Interviewer: An arginine juts from a helix at this site, its long, charged side chain flanked by isoleucine and leucine. It belongs to our target, a predicted Fe-Mo cluster-binding protein of the NifX family from Fibrobacter.

The target sequence is: MAKYRVAVATNDGENVNVHFGHAAAFDVYEVDEESGKFEKVEVRVKPEHCDGTCGDGACGQRDVERSSMFSAAKNLADLDYVLCSQLGPQAVQALTRFNVRAFDIALPIAEAIAKINVYRKKIAERTQRLKGLQDK

The binder, a nanobody, starts as: DVQLVESGGGLVQAGGSLRLSCAASGFYIFQDLLYWGRQAPGKGREWVSGILSPGGPAYYADSVKGRFTISRDNAKNTLYLQMNNLKPEDTALYYCARFDLFGDDSLYWGQGTQVTVSS

Folding the sequences together gives this model.
């Protein structure tokens, strides 16, 4: 029914504690909106644009970082949210391009997911208030 | 860190048009409640238009409905207000605002851009 998915940048499987740009993989959770129950359903590995055939000289350092951010964000574009401990300007730009909602937070994964559930309720409440203002 | 910078204001004759921009940095405009407000001289702040979630509808105060259009460009992280058929009563400092809904509901406001409509 009403479920959503969130990618988590974590190095211990328990806390949101990895910077978006430094994450080699993301733990993906599926969350039931009604119950708030969640479970890990996938580990999503960061894609590689340069598969070694590029060599050192074929991929510039700055271009590799930007391409890596873009590819990482695109690889998460089917998910509803991303949680990581820090978002840099390039990560924000890449995630925004793919309409991925991302939050920088340093909390246990369970607590961070609870904050997303609260966030979703706030969105619904604010939407109803805006509809009320407009209908007057 | 979090910054909202408005531009595009100016002096325009009644019936004219202006397009305001609000450049955001330090957060996604896509994920938050964003709105335009205005403050006329000697008056309190007035809500003008808001846009909330991806794919969600835009909302307008009755005084501007049909004349103003809010929009956003997620790639540029920029919010817009297209103002048509301007009236002297639209004269105000226009500002964009953001609620940090994931965080602590902090309200952030830009410095504003002045719009002056002459008759």
């Amino acid at each position: 029914m009403a479920k959503y998915r969130v990618a988590v940048a974590t190095n211990d499987g328990e806390n949101v504690n990895v910077h978006f740009g430094h994450a080699a993989a993301f733990d993906v959770y599926e969350v039931d909106e009604e119950s708030g129950k969640f479970e890990k359903v996938e580990v999503r590995v960061k894609p590689e644009h340069c598969d070694g055939t590029c060599g050192d000289g074929a991929c510039g350092q700055r271009d590799v970082e930007r391409s890596s951010m873009f590819s990482a964000a695109k690889n998460l574009a089917d998910l509803d949210y991303v949680l990581c401990s820090q978002l840099g300007p390039q990560a924000v730009q890449a995630l925004t391009r793919f309409n991925v909602r991302a939050f920088d937070i340093a909390l246990p994964i369970a607590e961070a997911i609870a904050k997303i559930n609260v966030y979703r309720k706030k969105i619904a409440e604010r939407t109803q208030r805006l509809k009320g203002l407009q209908d007057k | 860190d979090v910054q909202l910078v408005e531009s595009g204001g100016g002096l325009v004759q009644a019936g004219g048009s202006l397009r305001l921009s609000c450049a955001a940095s330090g957060f996604y405009i896509f994920q938050d409640l964003l709105y335009w407000g205005r403050q006329a001289p000697g008056k309190g702040r007035e809500w003008v238009s808001g846009i909330l979630s991806p794919g969600g509808p835009a909302y307008y105060a009755d005084s501007v409905k049909g004349r103003f259009t809010i929009s956003r460009d997620n790639a540029k992280n920029t919010l817009y207000l297209q103002m048509n058929n301007l009236k002297p009563e639209d004269t105000a400092l226009y500002y964009c605002a953001r609620f940090d809904l994931f965080g602590d509901d902090s309200l952030y406001w830009g410095q504003g851009t002045q719009v002056t409509v002459s008759s």

How do they meet?

Designer: Every structure and binding outcome here is computed, and none is measured. Numbering is sequential along each chain, with no antibody scheme. That arginine is target Arg126, and its helix meets all three of the nanobody's binding loops, or CDRs, and part of the framework. CDR1 also reaches target Val92 and the stretch from Arg101 to Phe103.

Interviewer: Describe the predicted binding consequence of Phe30Tyr.

Designer: None. In CDR1, Phe30 rests against target Arg101. Tyrosine keeps that contact, reaches target Val92 and Thr96, and hydrogen-bonds to the backbone of Ala102. The new bond may only repay the cost of taking a polar group out of water. The starting design remains the current lead.

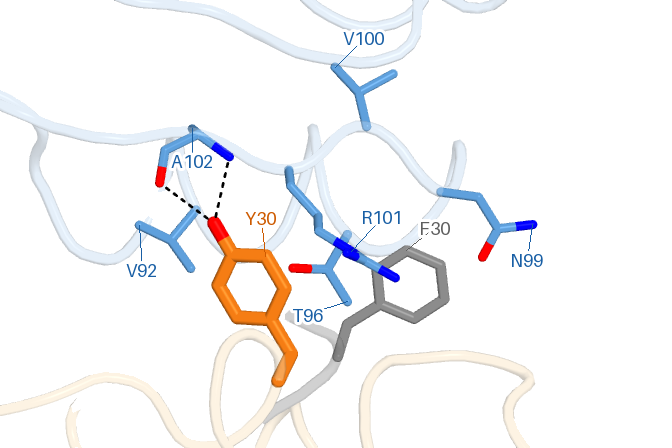
Phe30Tyr near target Val92, Thr96, Arg101 and Ala102, with the old side chain gray, the new one orange and target residues blue. Only one of the repeated predictions is pictured each time, with dashes for its possible hydrogen bonds; only those that persist from model to model count as bonds in the text.

Interviewer: What's the likely effect of Tyr28Thr?

Designer: Likely no real change in binding. This CDR1 tyrosine lies against target Val92, while the shorter threonine only grazes Val92 and Thr96. Binder Gln31 also loses its hydrogen bond to the backbone of target Ala102. Neither contact seems decisive, and the replacement isn't kept.

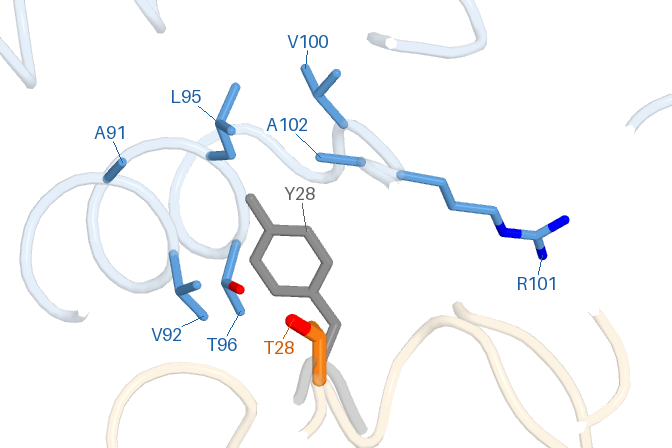
Tyr28Thr beside target Val92, Thr96 and Ala102.

Interviewer: Assess whether Asp105Tyr damages binding.

Designer: It does; predicted binding suffers. Asp105, in CDR3, lies against target Lys122 and forms a salt bridge with it. Tyrosine's placement is too uncertain to describe its contacts, but it lacks the negative charge that complements lysine, which plausibly explains the loss. Aspartate stays.

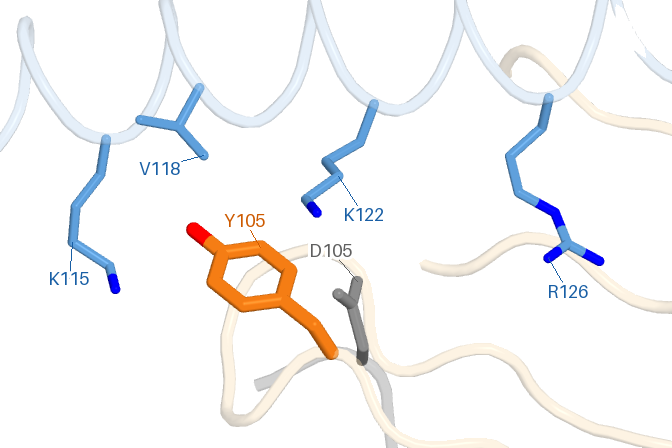
Asp105Tyr with target Lys115, Val118, Lys122 and Arg126.

Interviewer: Would the Phe99Glu design bind less well than the current lead?

Designer: No, it is predicted to bind better. In CDR3, Phe99 leans on target Arg126. Glutamate keeps that contact and adds a salt bridge, probably a better match for the arginine's charged tip. Binder Leu101 now reaches that arginine too, and Trp47 reaches target Gln134, although binder Lys65 loses its hydrogen bond to that glutamine's backbone. This becomes the current lead.

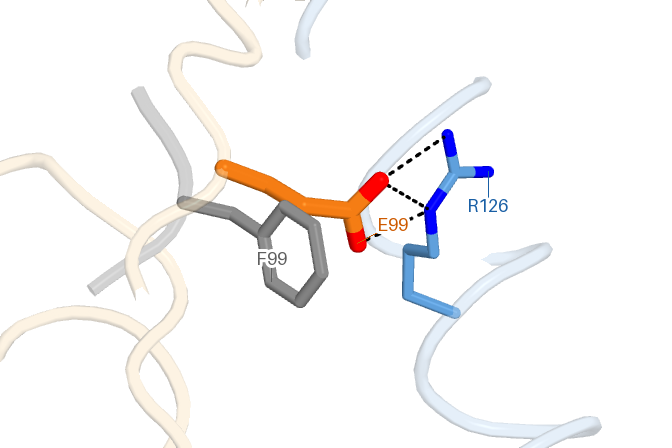
Phe99Glu beside target Arg126.

Interviewer: Is Leu101Met predicted to improve on it?

Designer: No, they're roughly equal. Leu101, in CDR3, touches target Tyr119, Lys122, Ile123 and Arg126, and its backbone hydrogen-bonds to Lys122. The more flexible methionine touches just target Phe103 and Tyr119. Other binder residues may compensate, since Leu33 picks up target Lys122 and Ile123, and Glu99 gains a salt bridge to Lys122. Leucine stays.

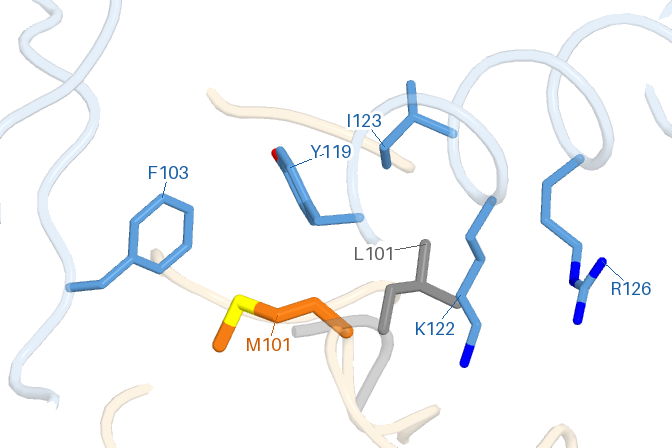
Leu101Met among target Phe103, Tyr119, Lys122, Ile123 and Arg126.

Interviewer: What change in binding is predicted for Phe102Leu?

Designer: None. This CDR3 ring occupies a largely hydrophobic patch formed by target Phe103, Ile105, Lys115, Ile116 and Tyr119. Leucine loses Ile116 and a backbone hydrogen bond to Lys115 but covers the rest, while binder Gln31 gains a hydrogen bond to target Asp104. An aromatic ring seems optional here, though phenylalanine is retained.

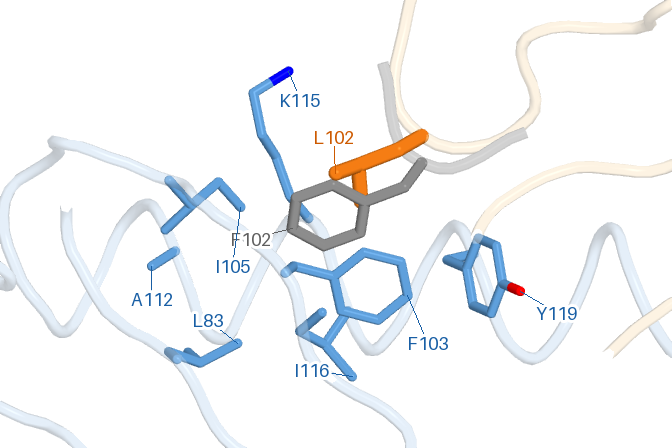
Phe102Leu among target Phe103, Ile105, Lys115, Ile116 and Tyr119.

Interviewer: What's the likely effect of Tyr28Thr now that the binder carries Glu99?

Designer: Again, likely no real change. In the current lead, Tyr28 touches target Val92 and also hydrogen-bonds to the backbone of Leu87. Threonine keeps only the Val92 contact, and binder Phe30 lets go of target Ala102. That hydrogen bond appears to add little, and the current lead stands.

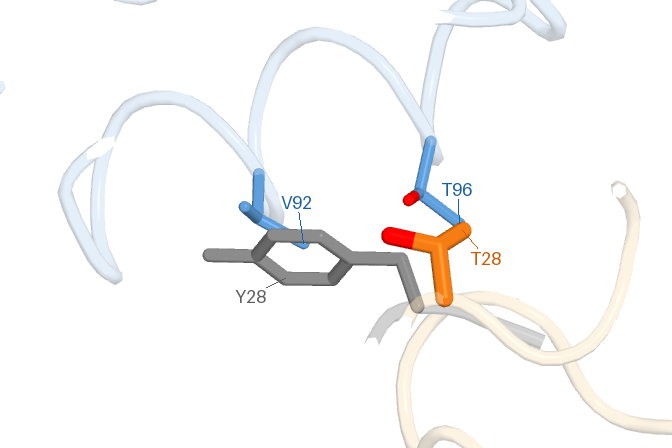
Tyr28Thr near target Val92 and Thr96, with the old binder laid onto the new pose.

Interviewer: Does Gln31Arg damage binding?

Designer: It doesn't; modelled binding is stable. Gln31, in CDR1, touches target Phe103 and bonds through its backbone to Tyr119. Arginine preserves both and adds contact with target Arg101, a hydrogen bond to Ala102's backbone and a salt bridge with Asp104. Binder Tyr28 loses its bond to target Leu87. Immobilizing a long, charged side chain near another arginine may offset the gains. Glutamine stays.

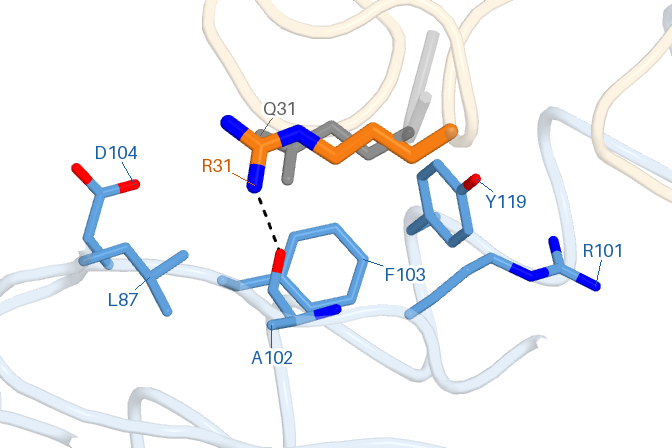
Gln31Arg with target Arg101, Ala102, Phe103, Asp104 and Tyr119.

Interviewer: Would Glu99Gln bind less well than the current lead?

Designer: No, about as well in the prediction. Glutamine has glutamate's reach without its charge, and swaps the salt bridge to target Arg126 for a hydrogen bond. This suggests that a neutral polar partner can also satisfy the arginine. Glutamate carries forward.

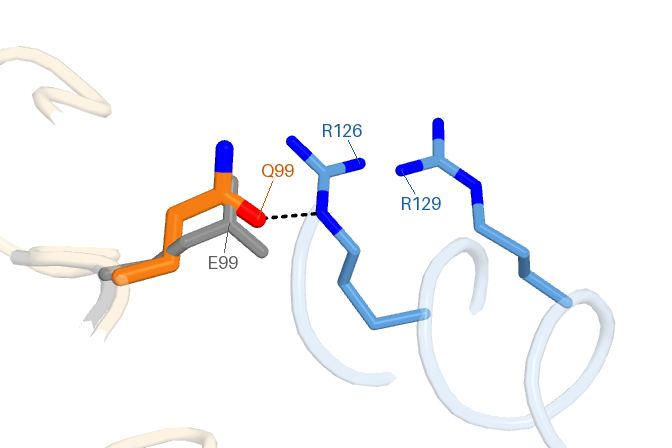
Glu99Gln beside target Arg126 and Arg129.

Interviewer: Is Tyr28Val predicted to be an improvement?

Designer: No, it's roughly equal. Valine keeps the contact with target Val92 but has no hydroxyl to bond with Leu87's backbone. Nearby, binder Phe30 trades target Ala102 for Asn99, and binder Gln31 reaches target Arg101. A small side chain seems sufficient here, but the current lead is unchanged.

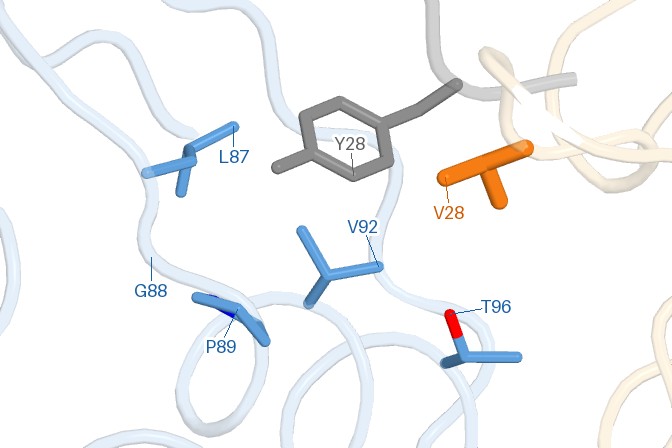
Tyr28Val near target Leu87, Val92 and Thr96.

Interviewer: Describe the predicted consequence of Pro54Phe.

Designer: Improvement. It's a large one, too. Proline, in CDR2, only brushes target Arg101, whereas phenylalanine spreads across Arg101, Ala102 and Phe103. Target Tyr119 also changes hydrogen-bond partner, from the backbone of binder Gln31 to Ser53. The broad ring probably buries surface that proline leaves open, and removing proline may also free the loop. This design becomes the current lead.

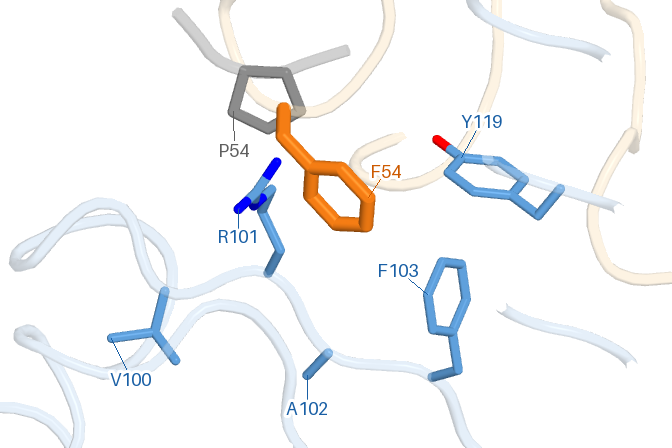
Pro54Phe with target Arg101, Ala102, Phe103 and Tyr119.

Interviewer: What's the likely effect of Leu33Trp?

Designer: Likely a large loss in binding. Leu33, in CDR1, fits against target Ile123 and Arg126. Tryptophan keeps Arg126 but exchanges Ile123 for Leu130. Binder Tyr35 and Leu52 both lose target Leu130, and binder Trp47 loses target Gln134. The bulky ring seems to crowd its neighbors off the helix, and new hydrogen bonds from binder Gln31 don't make up for it. Leucine stays.

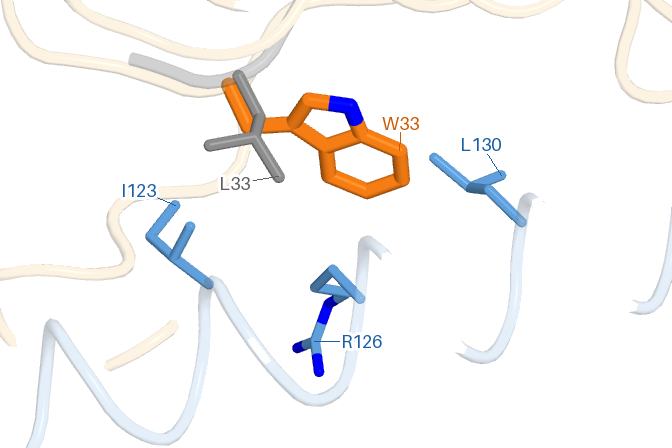
Leu33Trp beside target Ile123, Arg126 and Leu130.

Interviewer: Assess whether Asp32Thr damages binding.

Designer: It doesn't; predicted binding improves. Neither residue at this CDR1 position touches the target consistently, so direct contacts don't explain it. Its neighbor Gln31 gains hydrogen bonds to target Asp104 and the backbone of Ala102, while binder Phe30 and Leu52 lose some packing. The loop may settle differently, but those same bonds appear with Leu33Trp, so they don't guarantee a gain. Thr32 joins the current lead.

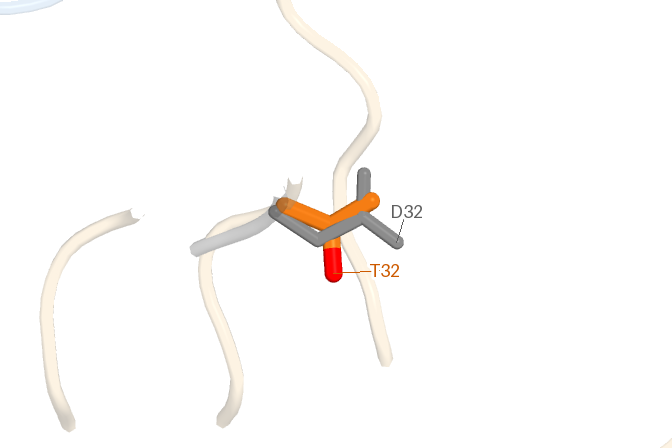
Asp32Thr, with no target residue close enough to be drawn.

Interviewer: Would Phe102Ile bind less well than that design?

Designer: No, it's expected to bind about as well. Isoleucine covers the same target patch, Ile116 included, but loses the backbone hydrogen bond to Lys115. Binder Leu52 gains contact with target Thr127. As with leucine, hydrophobic coverage seems to be what counts. Phenylalanine stays.

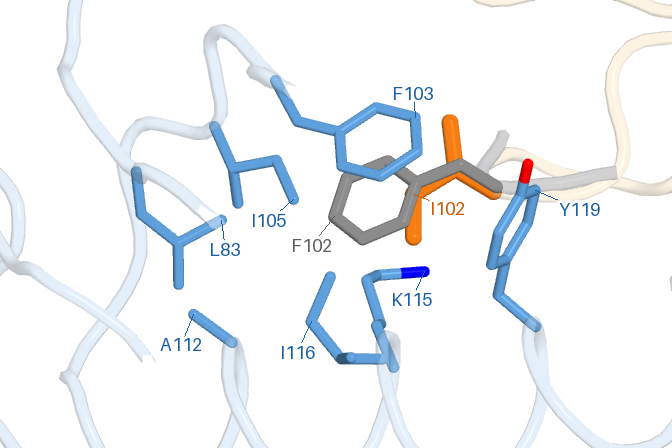
Phe102Ile among target Phe103, Ile105, Lys115, Ile116 and Tyr119.

Interviewer: Is Glu99Ala predicted to improve on the current lead?

Designer: No, it's a large step backward. Alanine hardly reaches target Arg126 and cannot form the salt bridge. Binder Leu33 and Leu101 both lose target Ile123, and Leu101 also loses the arginine. Binder Tyr35 picks up a hydrogen bond to that arginine, apparently an inadequate substitute. Glutamate, which may also steady the surrounding packing, stays.

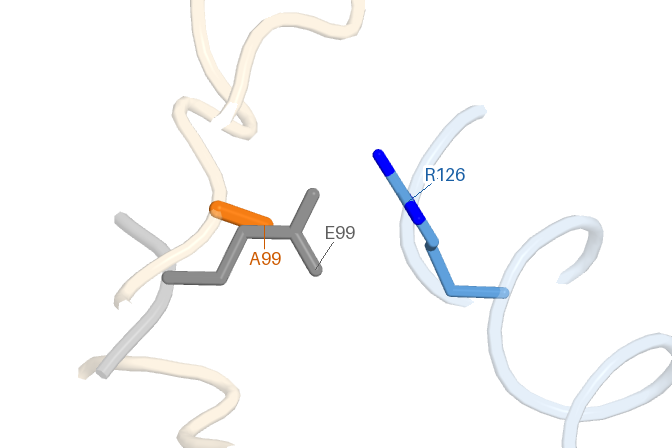
Glu99Ala beside target Arg126.

Interviewer: Give me a verdict on the predicted effect of Tyr28Phe on binding.

Designer: None. The ring still rests on target Leu87 and Val92, and only the hydrogen bond to Leu87's backbone disappears. Since the side chains differ by just a hydroxyl, this is the cleanest sign that the bond is dispensable. The current lead keeps tyrosine.

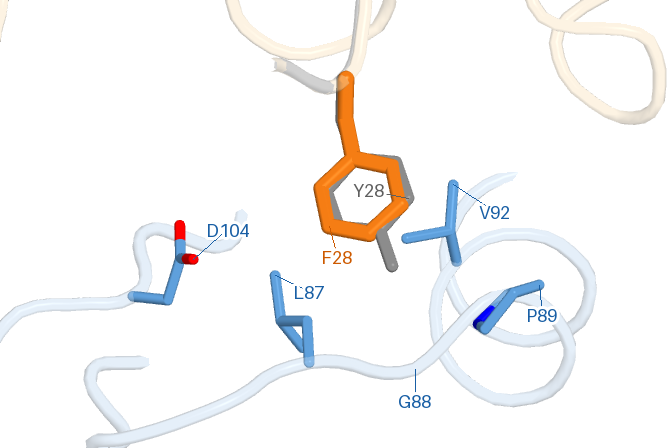
Tyr28Phe near target Leu87, Val92 and Asp104.

Interviewer: What's the likely effect of Phe54Gly?

Designer: Likely a loss in binding. Phe54 now covers target Arg101, Ala102, Phe103 and Tyr119, while glycine merely skims target Asn99 and Arg101. Glycine offers flexibility without a side chain, so this supports the idea that the ring's packing matters. Phenylalanine stays.

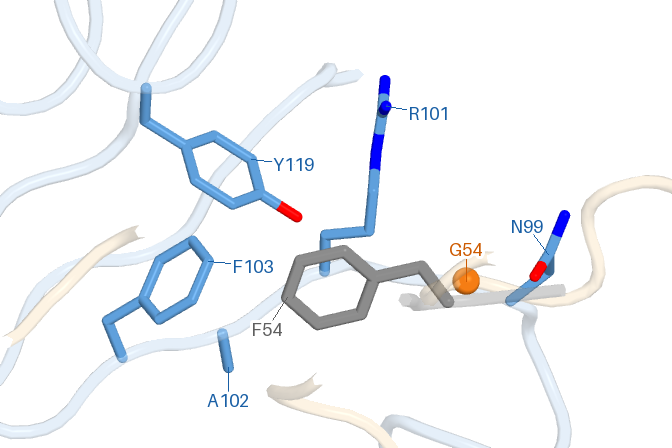
Phe54Gly with target Asn99, Arg101, Ala102, Phe103 and Tyr119.

Interviewer: Would Glu99Phe bind less well than the current lead?

Designer: Yes, far less well in the prediction. The original phenylalanine still touches target Arg126, but the salt bridge is gone. Binder Leu101 loses that arginine, and binder Phe102 loses target Ile116 and its backbone bond to Lys115, although binder Tyr28 and Leu52 gain contacts. Bulk apparently cannot stand in for a polar partner, and the replacement is dropped.

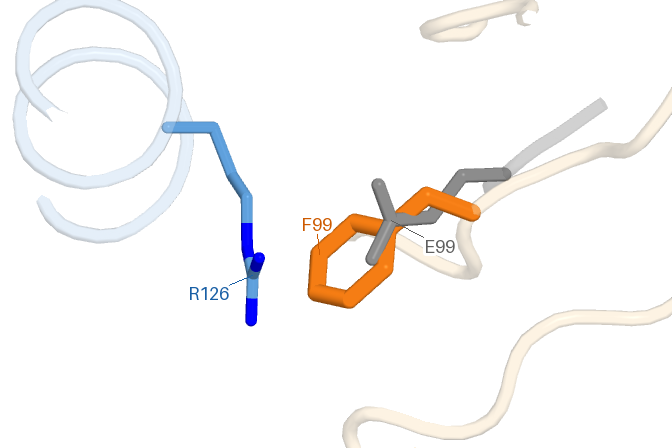
Glu99Phe beside target Arg126.

Interviewer: Which design comes out best overall?

Designer: The one carrying Asp32Thr, Pro54Phe and Phe99Glu. It is predicted to bind far better than the start, and its interface is modelled with confidence.

Its sequence is: DVQLVESGGGLVQAGGSLRLSCAASGFYIFQTLLYWGRQAPGKGREWVSGILSFGGPAYYADSVKGRFTISRDNAKNTLYLQMNNLKPEDTALYYCAREDLFGDDSLYWGQGTQVTVSS

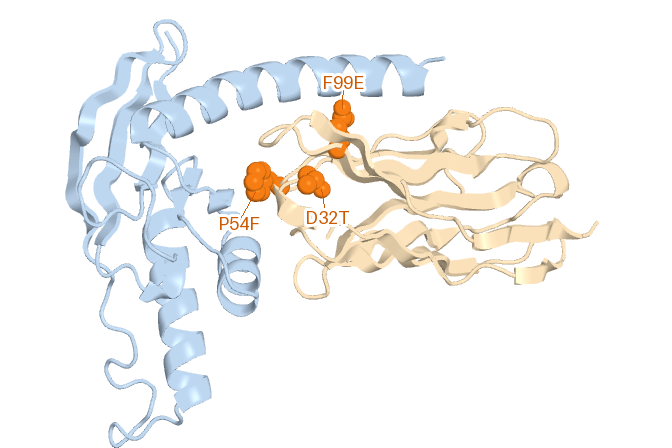
The whole final complex, with the target pale blue, the binder pale orange and side chains that differ from the start as orange spheres.

Interviewer: What does this target want from a binder?

Designer: The predictions favor polar partners for the positive charges on its helix. That means glutamate or glutamine at binder position 99, facing target Arg126, and aspartate at 105, facing target Lys122. They also favor a broad hydrophobic side chain at 54, with phenylalanine covering target Arg101 through Phe103, and threonine over aspartate at 32, probably for an indirect reason.

Around these, the binder supplies hydrophobic packing, with leucine at 33, leucine or methionine at 101, and phenylalanine, leucine or isoleucine at 102. Binder Tyr35, Trp47 and Tyr59 cover the helix around target Leu130, though no replacement tests them. Position 28 is tolerant, and the extra contacts from tyrosine at 30 or arginine at 31 bring no predicted gain.

The predictions argue against crowding position 33 with tryptophan, stripping the ring from 54, trading aspartate for tyrosine at 105, or leaving target Arg126 to face a nonpolar side chain at binder position 99.